Side-chain replacements in a minibinder against Verticillium cutinase

The binder covered a largely hydrophobic surface of Verticillium cutinase, formed by a short helical stretch bearing a phenylalanine and a loop rich in leucine and valine, with polar residues along one edge. All structures and outcomes here were computed rather than measured, and real binding may differ.

Target sequence: MRIFVLLATATLALARSPSLTPRAVETGEFDAESLARLETLNQVNVSDPAIAASIVSNELTLGGCRDVIFVFARGTSEQGNMGTLVGPPLSGGLKSIYGDSRVATEGVNYAAIPAPNFLPGGTDGPSIAAMSSILLGAAMNCPASKVVVGGYSQGAAVAHRSIESLPPVAKNQIVGVLTVGDTQKTQDGSRIFNFPPDRVSFLCNPGDVICDGQLVVLAPHLDYTRRAGEGVGFLASKIGIL

Starting binder, 69 residues: MINAKDMTADQINKFYDKLMEFRGLYIASQPDPMGAGPPSKEDYLSFFTEDEYEIFKQLNEMFKNTRKR

In silico complex, binder last:
């Protein structure tokens, strides 16, 4: 299930943007077969009620403390506050292990727009504050809970920037961090500053050059749903037995 | 002509949308999308003007250096 696959209709309908119109390629190198392939890459229908329900989660904010609090920041342009590629399968996997009633999943309500990827730190202040507020709230209101954090793409940058500056009480409550297709992995030297490296895992597909610090979104960057089990396994190893 | 460092957030967001359109077309044109490497300069210039390709290179350099001030 891949919501970040740009729609073939976007390439057909929007190929003629006046300020950025392609100068040579209205037909030749992007023939009907190539365009049909783009349409098949659009496998996720965000109008489907089951998909819409899975892309939003506010279980901590609405339901209070559970034994595990999973805080997740979605990728650039993903829908809801959980997105589709990484957030829902991670949440579902944790709940499969520990039970629905023992895991509170909270998606970070941040804009997830493209331009902040180019700012120092790879995201903006409001995005960082959105995650920090959740993590601080967990420390204050749910001190007995174990906290795990996830971030995909720009959401990984949100996790880096939020965690690195947390006060010790909130930082120490975070038993595991999983970043996926991490836009700041190389930029931060394959770590999260001021945070134990043994509590962090970076999931990067071969060929996902985003993890190497390049602004090129290739097919491997969109192919992480199938590896959610690996991410869940890491986070569960840090949570342990409840 | 706009240098990437002088672009507004809205201009960057719009350029990023065009870049994602190109990425989708590039992936669809590949027999093995998962094994295909980055597009060549010629691949970019089949979709972008020279000036737009220069903007992409500048944005890519900015992205690479986002931890620096």
């Amino acid at each position: 299930m891949r919501i970040f696959v740009l729609l073939a209709t976007a390439t057909l309908a929007l190929a003629r943007s006046p300020s950025l119109t392609p100068r040579a390629v209205e037909t030749g190198e992007f023939d009907a077969e190539s365009l049909a392939r783009l349409e098949t890459l659009n496998q996720v229908n965000v109008s489907d009620p089951a998909i819409a329900a899975s892309i939003v989660s506010n279980e901590l904010t609405l339901g209070g403390c559970r034994d595990v609090i999973f805080v997740f920041a979605r990728g650039t342009s993903e829908q809801g506050n959980m997105g589709t590629l990484v957030g829902p399968p991670l949440s579902g996997g944790l709940k499969s292990i520990y039970g629905d009633s023992r895991v509170a999943t909270e998606g970070v309500n941040y804009a997830a727009i493209p331009a902040p990827n180019f700012l120092p730190g790879g995201t903006d202040g409001p995005s960082i504050a959105a995650m920090s507020s959740i993590l601080l709230g967990a420390a204050m209101n749910c001190p007995a809970s174990k906290v795990v954090v996830g971030g995909y793409s720009q959401g990984a940058a949100v996790a880096h920037r939020s965690i690195e500056s947390l006060p010790p009480v909130a930082k120490n409550q975070i038993v595991g961090v999983l970043t996926v297709g991490d836009t700041q992995k190389t930029q931060d030297g394959s770590r999260i500053f001021n945070f134990p490296p043994d509590r962090v895992s970076f999931l990067c597909n071969p060929g996902d050059v985003i993890c190497d610090g390049q602004l090129v979104v290739l097919a491997p960057h969109l192919d992480y749903t199938r590896r959610a089990g690996e991410g869940v396994g890491f986070l569960a190893s840090k949570i342990g037995i409840l | 002509m706009i240098n990437a460092k002088d672009m507004t957030a809205d201009q960057i967001n719009k350029f990023y949308d065009k870049l994602m359109e190109f990425r989708g077309l590039y992936i669809a044109s590949q027999p093995d999308p998962m094994g295909a490497g980055p597009p060549s300069k010629e691949d970019y210039l089949s979709f972008f003007t020279e000036d737009e390709y220069e903007i992409f290179k500048q944005l890519n350099e900015m992205f690479k250096n986002t931890r620096k001030r």

The binder's first helix ran from target Pro114 and Ala115 to target Val217, Leu218 and Ala219. Its third helix lay against target Phe118 and Leu215, and its tail reached target Gln187. Every replacement below was made in the binder.

The first variant combined Tyr16→Trp and Ala28→Glu in the first helix, where Tyr16 had touched target Pro114 and Ala28 target Leu38. Grafting both onto the starting design improved its predicted grip, and both were carried forward. The pose shifted, Trp16 reached target Pro114, Phe118, Leu215 and Val217, and Glu28 made no lasting contact. The larger ring may have filled hydrophobic space, but its effect was not separated from that of Glu28.

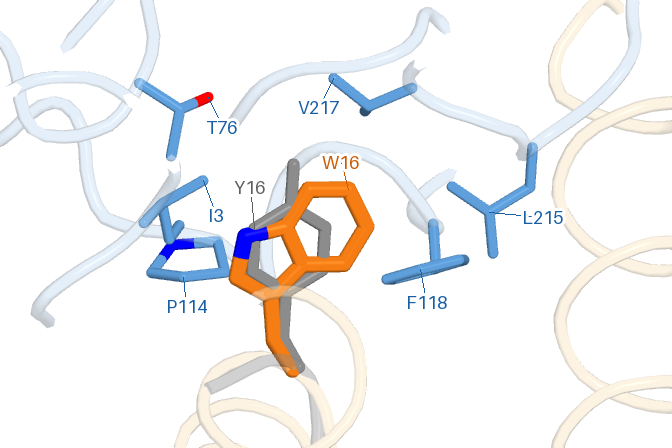
Tyr16→Trp, with the old side chain gray, the new one orange, and target residues including Pro114, Phe118, Leu215 and Val217 blue. These views use one predicted model apiece and draw its polar contacts as dashes; only those that persist from model to model count as bonds in the text.

Ala9→Asp and Arg23→Gln followed in the same helix. Ala9 had grazed target Ala115, and Arg23 had rested on target Val217. This variant was predicted to bind better and became the best design so far. In a shifted pose, Asp9 met target Ala115, while Gln23 lay against target Val216 and Val217 and hydrogen-bonded to the latter's backbone. An uncharged side chain may suit that nonpolar loop better, though either replacement could have contributed.

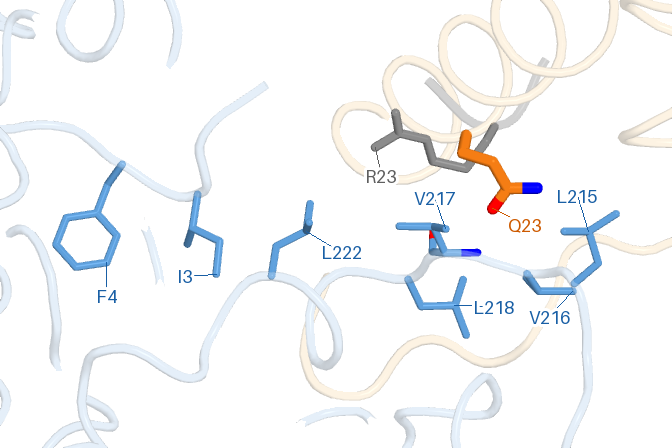
Arg23→Gln beside target Leu215, Val216, Val217 and Leu218.

Asp9→Ala and Trp16→Tyr restored two starting residues. Asp9 had contacted target Ala115, and Trp16 target Thr76, Pro114, Asn117, Phe118 and Leu215. In summary, the change was computed to be neutral, and it was not kept. Ala9 only brushed its neighbor, and Tyr16 gave up target Asn117 and Phe118. This hinted that the earlier gains owed more to Glu28 and Gln23.

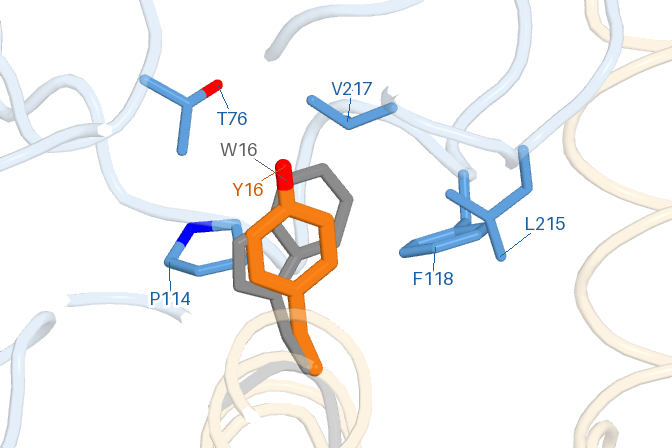
Trp16→Tyr near target Thr76, Pro114, Phe118 and Leu215, with the old binder overlaid on the new pose.

Ile27→Phe and Met34→Ala altered the first helix and the following loop. Ile27 had rested on target Leu218 and Ala219, and Met34 on target Ala219, Pro220 and Asp223. With both in place, predicted binding was far worse, and the pair was dropped. The binder shifted, Phe27 found no stable partner, Ala34 scarcely reached the target, and binder Tyr26 lost target Leu218. This patch probably needed a close fit that the bulkier ring, the shorter alanine, or both disturbed.

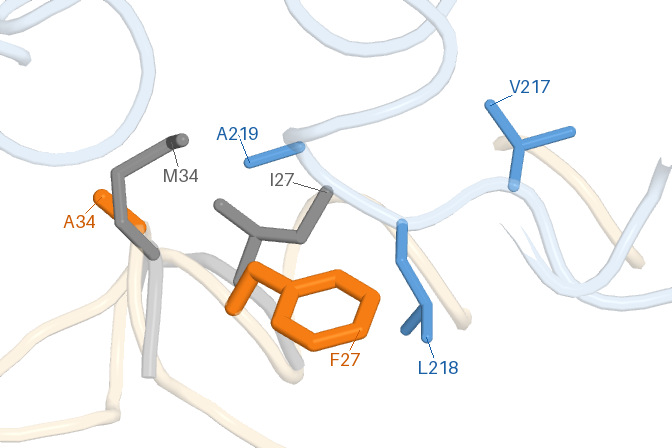
Ile27→Phe and Met34→Ala near target Val217, Leu218 and Ala219, with the old binder overlaid on the new pose.

Trp16→His and Gln23→Ala replaced the ring spanning target Pro114, Phe118 and Leu215 and the amide bonded to target Val217. Adding them to the best design so far left its modelled grip about unchanged, and neither was retained. The pose moved, His16 touched only target Pro114, Ala23 grazed target Val217, and binder Thr66 gained target Phe118. The contacts did not explain why so much lost packing cost so little.

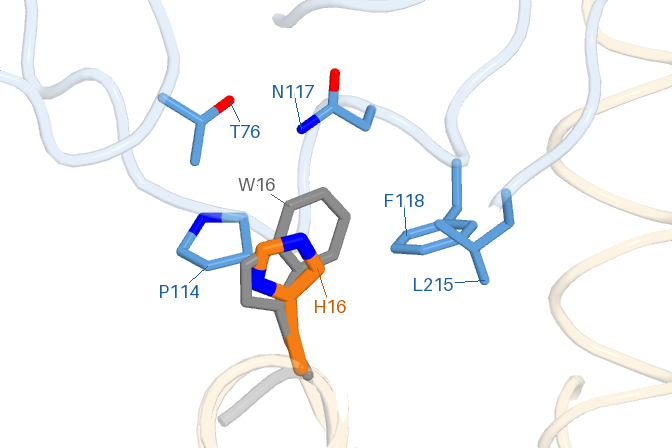
Trp16→His among target Thr76, Pro114, Asn117, Phe118 and Leu215.

Ile27→Lys was paired with Leu59→Glu in the third helix. Ile27 had covered target Leu218 and Ala219, and Leu59 target Phe118. The variant was expected to bind far worse and was set aside. Lys27 kept only target Ala219, Glu59 stayed against target Phe118, and binder Phe56, Phe63 and Thr66 lost contacts as the pose shifted. Placing charge against nonpolar surface was the likely cost, at either site or both.

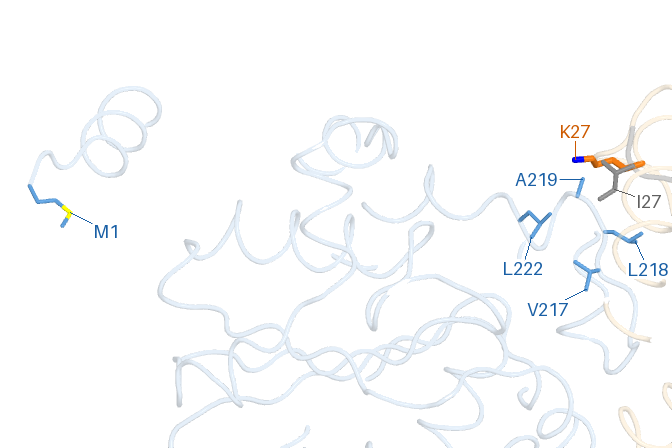
Ile27→Lys beside target Val217, Leu218, Ala219 and Leu222.

Leu19→Val and Met62→Tyr changed a first-helix contact with target Leu215 and a third-helix contact with target Phe118. The predicted result was neutral, and the best design so far stood. Val19 fell out of steady contact, and Tyr62 only skimmed target Phe118. Other binder residues covered both target side chains, which perhaps made these contacts dispensable.

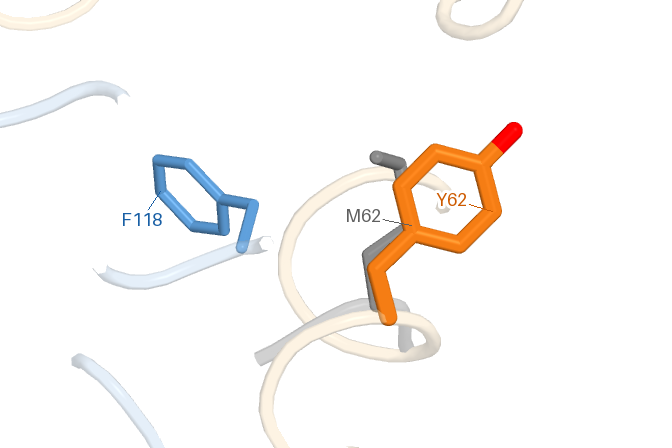
Met62→Tyr next to target Phe118.

Gln11→Glu came with Trp16→Tyr in the first helix. Gln11 had no regular partner, whereas Trp16 had reached from target Thr76 to Leu215. With these in place, the binder was predicted to bind about the same, and neither was adopted. Glu11 stayed off the target, and Tyr16 kept only target Thr76 and Pro114. The tryptophan's extra reach again seemed unnecessary.

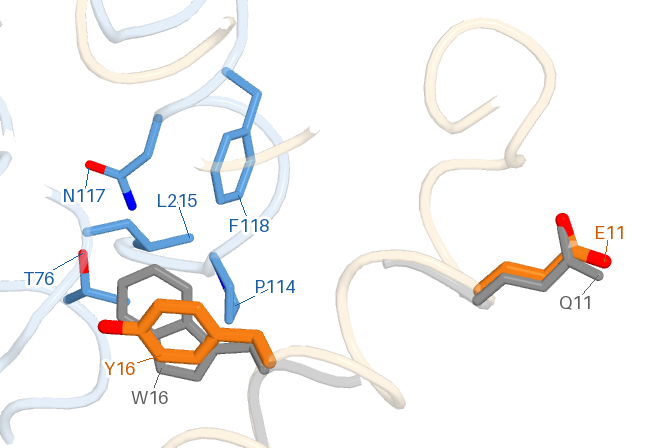
Trp16→Tyr and Gln11→Glu, with target Thr76, Pro114, Asn117, Phe118 and Leu215.

Asp9→Trp and Leu59→Val replaced residues lying on target Ala115 and Phe118, respectively. Grafting them on loosened the predicted grip, so they were discarded. Trp9 spread over target Ile113, Ala115, Pro116, Leu119 and Asp124, and Val59 touched target Phe118 and Leu215, but binder Phe56, Met62 and Phe63 lost contacts. Valine, a poor helix former, may have unsettled the third helix's packing more than the broader contact could repay.

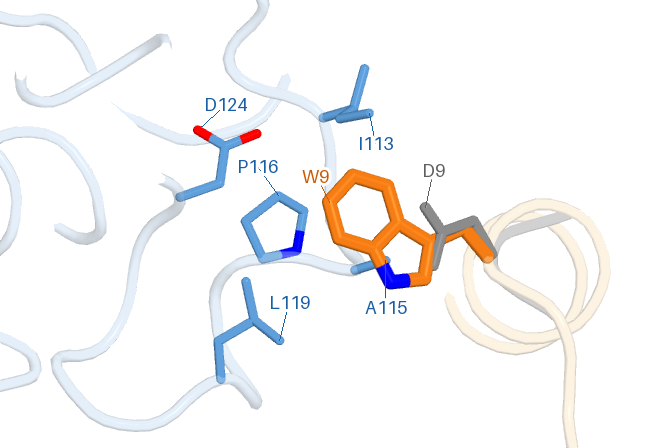
Asp9→Trp with target Ile113, Ala115, Pro116, Leu119 and Asp124.

Met20→Val in the first helix accompanied Arg67→Phe in the tail. Met20 had touched target Val217, and Arg67 target Phe193. This variant was computed to bind worse and was not kept. In a shifted pose, Val20 met target Leu7, Phe67 met target Gln187, and binder Gln23 lost its hydrogen bond to target Val217. Losing either methionine's reach or arginine's charge could have been responsible.

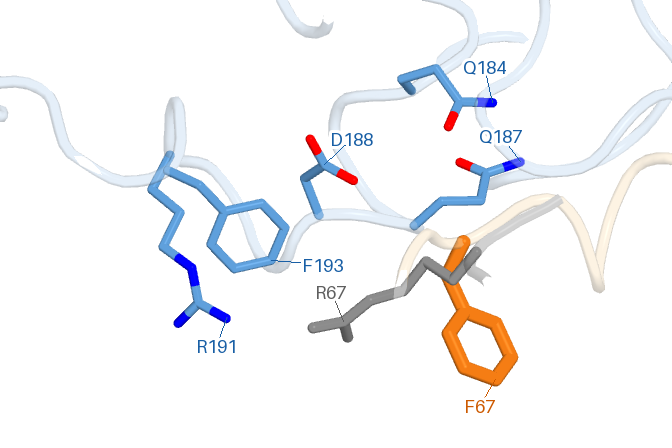
Arg67→Phe among target Gln184, Gln187, Asp188, Arg191 and Phe193.

Gln23→Leu and Arg67→Leu exchanged the amide bonded to target Val217 and the arginine resting on target Phe193. Overall this was a predicted setback, and it was dropped. Leu23 still touched target Val216 and Val217 but could not form the hydrogen bond, while Leu67 met target Gln187 and Phe193 in an altered pose. Since alanine had been tolerated at position 23, suspicion fell somewhat more on the loss of Arg67.

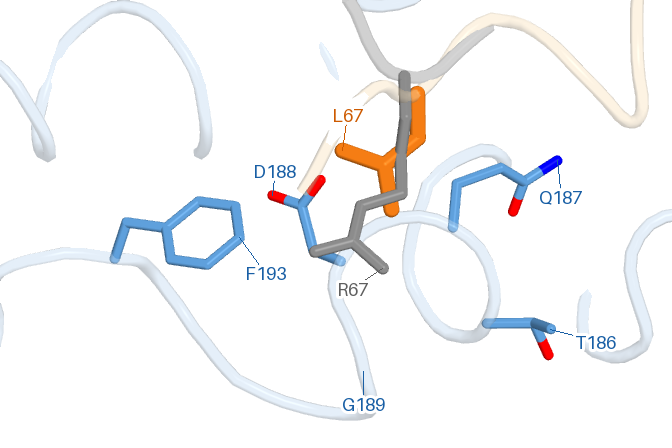
Arg67→Leu near target Gln187, Asp188 and Phe193, with the old binder overlaid on the new pose.

Asn3→Gln was combined with Gln23→Tyr. Asn3, in the opening loop, had made no steady contact, and Gln23 had lain on target Val216 and Val217. With both in place, modelled binding improved, and this became the best design so far. Gln3 remained free, while Tyr23 covered target Leu215, Val216 and Val217 and hydrogen-bonded to the Leu215 backbone. Tyrosine was the likelier contributor, offering a ring to nonpolar side chains and a hydroxyl to the backbone, although it was not tested alone.

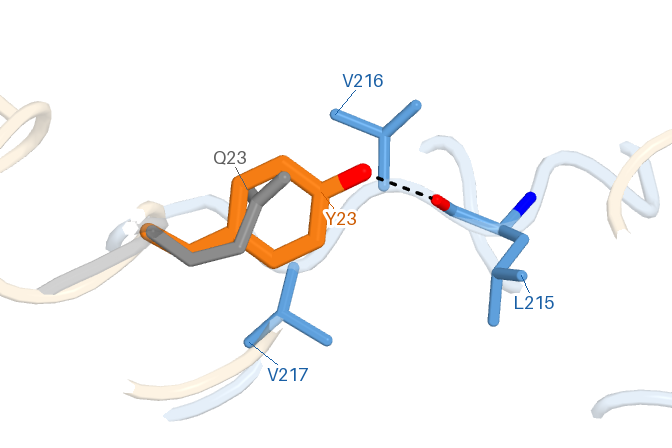
Gln23→Tyr against target Leu215, Val216 and Val217, with the old binder overlaid on the new pose.

Met20→Gly and Gly24→Trp fell a turn apart in the first helix. Met20 had contacted target Val217, while Gly24 had no consistent partner. Introducing them greatly loosened the predicted grip, and they were rejected. Gly20 lost contact, Trp24 reached target Leu6 and Asn42, and binder Tyr23 lost its packing against target Leu215. Glycine may have left a gap and weakened the helix, or the tryptophan may have crowded the interface.

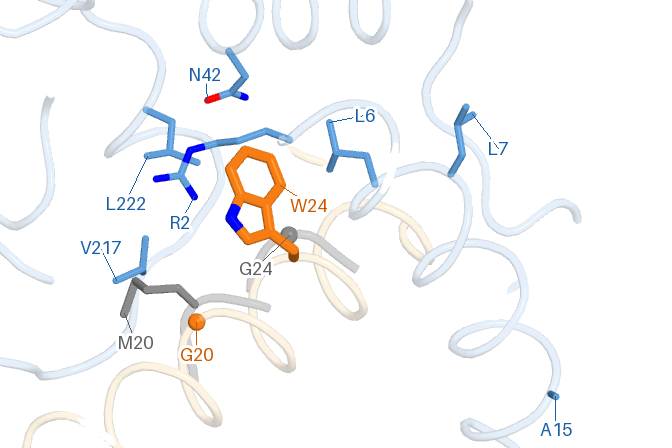
Gly24→Trp and Met20→Gly, with target Leu6, Leu7, Asn42, Val217 and Leu222.

Asp43→Glu in the second helix joined Phe56→Tyr in the third. Asp43 had been off the interface, and Phe56 had touched target Leu215. The variant was predicted to bind about equally and was not carried forward. Glu43 stayed out of contact, and in a shifted pose Tyr56 added a hydrogen bond to the target Leu215 backbone. That bond perhaps only repaid the cost of taking the hydroxyl out of water.

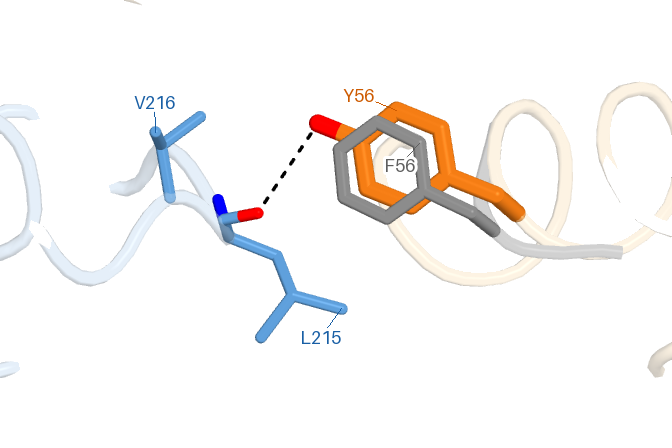
Phe56→Tyr beside target Leu215 and Val216.

Trp16→Tyr and Phe56→Tyr changed two rings that had shared target Leu215. The computed effect was neutral, leaving the best design so far in place. The pose moved, Tyr16 touched target Thr76, Pro114 and Phe118, and Tyr56 again bonded to the target Leu215 backbone. Both sites appeared to accept alternative aromatic rings.

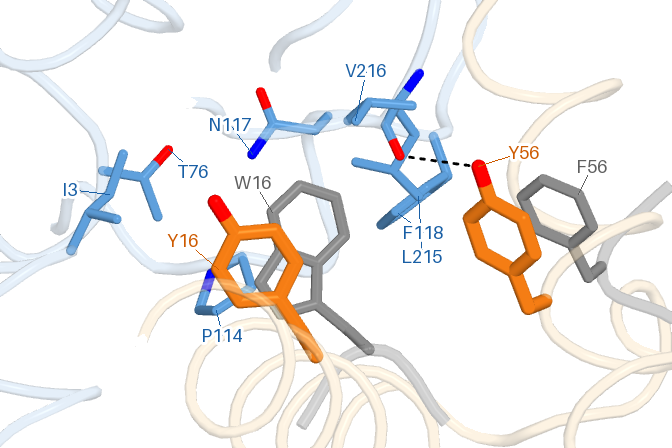
Trp16→Tyr and Phe56→Tyr, with target Thr76, Pro114, Phe118, Leu215 and Val216.

Leu19→Phe and Tyr23→Glu replaced first-helix residues that had both lain on target Leu215, with Tyr23 also bonding to its backbone. With these in place, expected binding was far worse, and neither was kept. The binder shifted, Phe19 touched target Leu215 and Val216, and Glu23 left target Leu215 and bonded to the target Val217 backbone. Trading a ring for a charge beside the nonpolar loop was plausibly costly, though the bulk of Phe19 may also have mattered.

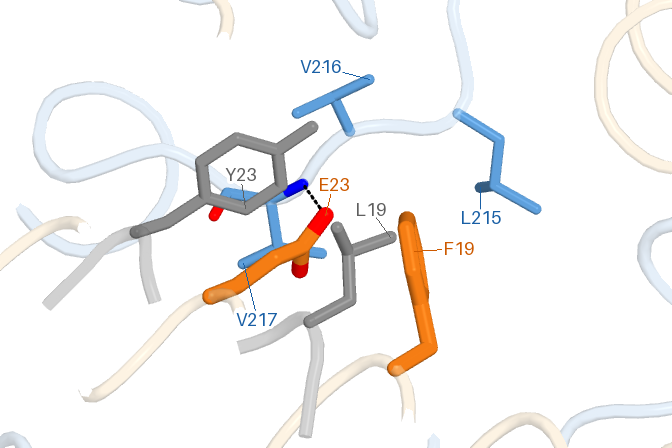
Tyr23→Glu and Leu19→Phe beside target Leu215, Val216 and Val217.

The best design overall carried Asn3→Gln, Ala9→Asp, Tyr16→Trp, Arg23→Tyr (by way of glutamine) and Ala28→Glu. It was predicted to bind far better than the start, with a confidently modelled interface.

Final binder: MIQAKDMTDDQINKFWDKLMEFYGLYIESQPDPMGAGPPSKEDYLSFFTEDEYEIFKQLNEMFKNTRKR

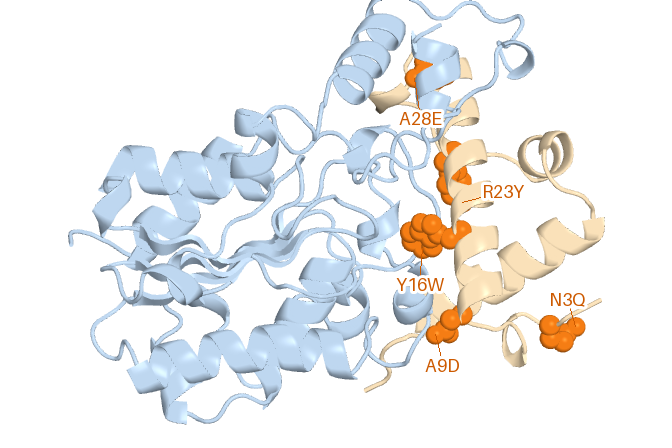
The whole final complex, with the target pale blue, the binder pale orange, and side chains that differ from the start as orange spheres.

The predictions favored uncharged, well-fitted cover of the target from Leu215 to Ala219: tyrosine at binder position 23 for packing and a backbone hydrogen bond, isoleucine at 27, and long, flexible methionines at 20 and 34. They also favored leucine at 59 against target Phe118 and arginine at 67, which in the final model formed salt bridges with target Glu164 and Asp188. Binder Ile12 and Phe63 supplied further hydrophobic packing, and Asn13, Asn60 and Thr66 supplied hydrogen bonds, but these were never varied. Binder positions 16 and 56 accepted other aromatic rings, and 19 and 62 tolerated reduced contact.

Because replacements came in pairs, these assignments remained inferences. The predictions disfavored variants that put charge at binder positions 23, 27 or 59, added bulk at 24 or 27 while shortening a nearby methionine, or made position 67 hydrophobic. An extra contact or hydrogen bond was not in itself enough to improve predicted binding.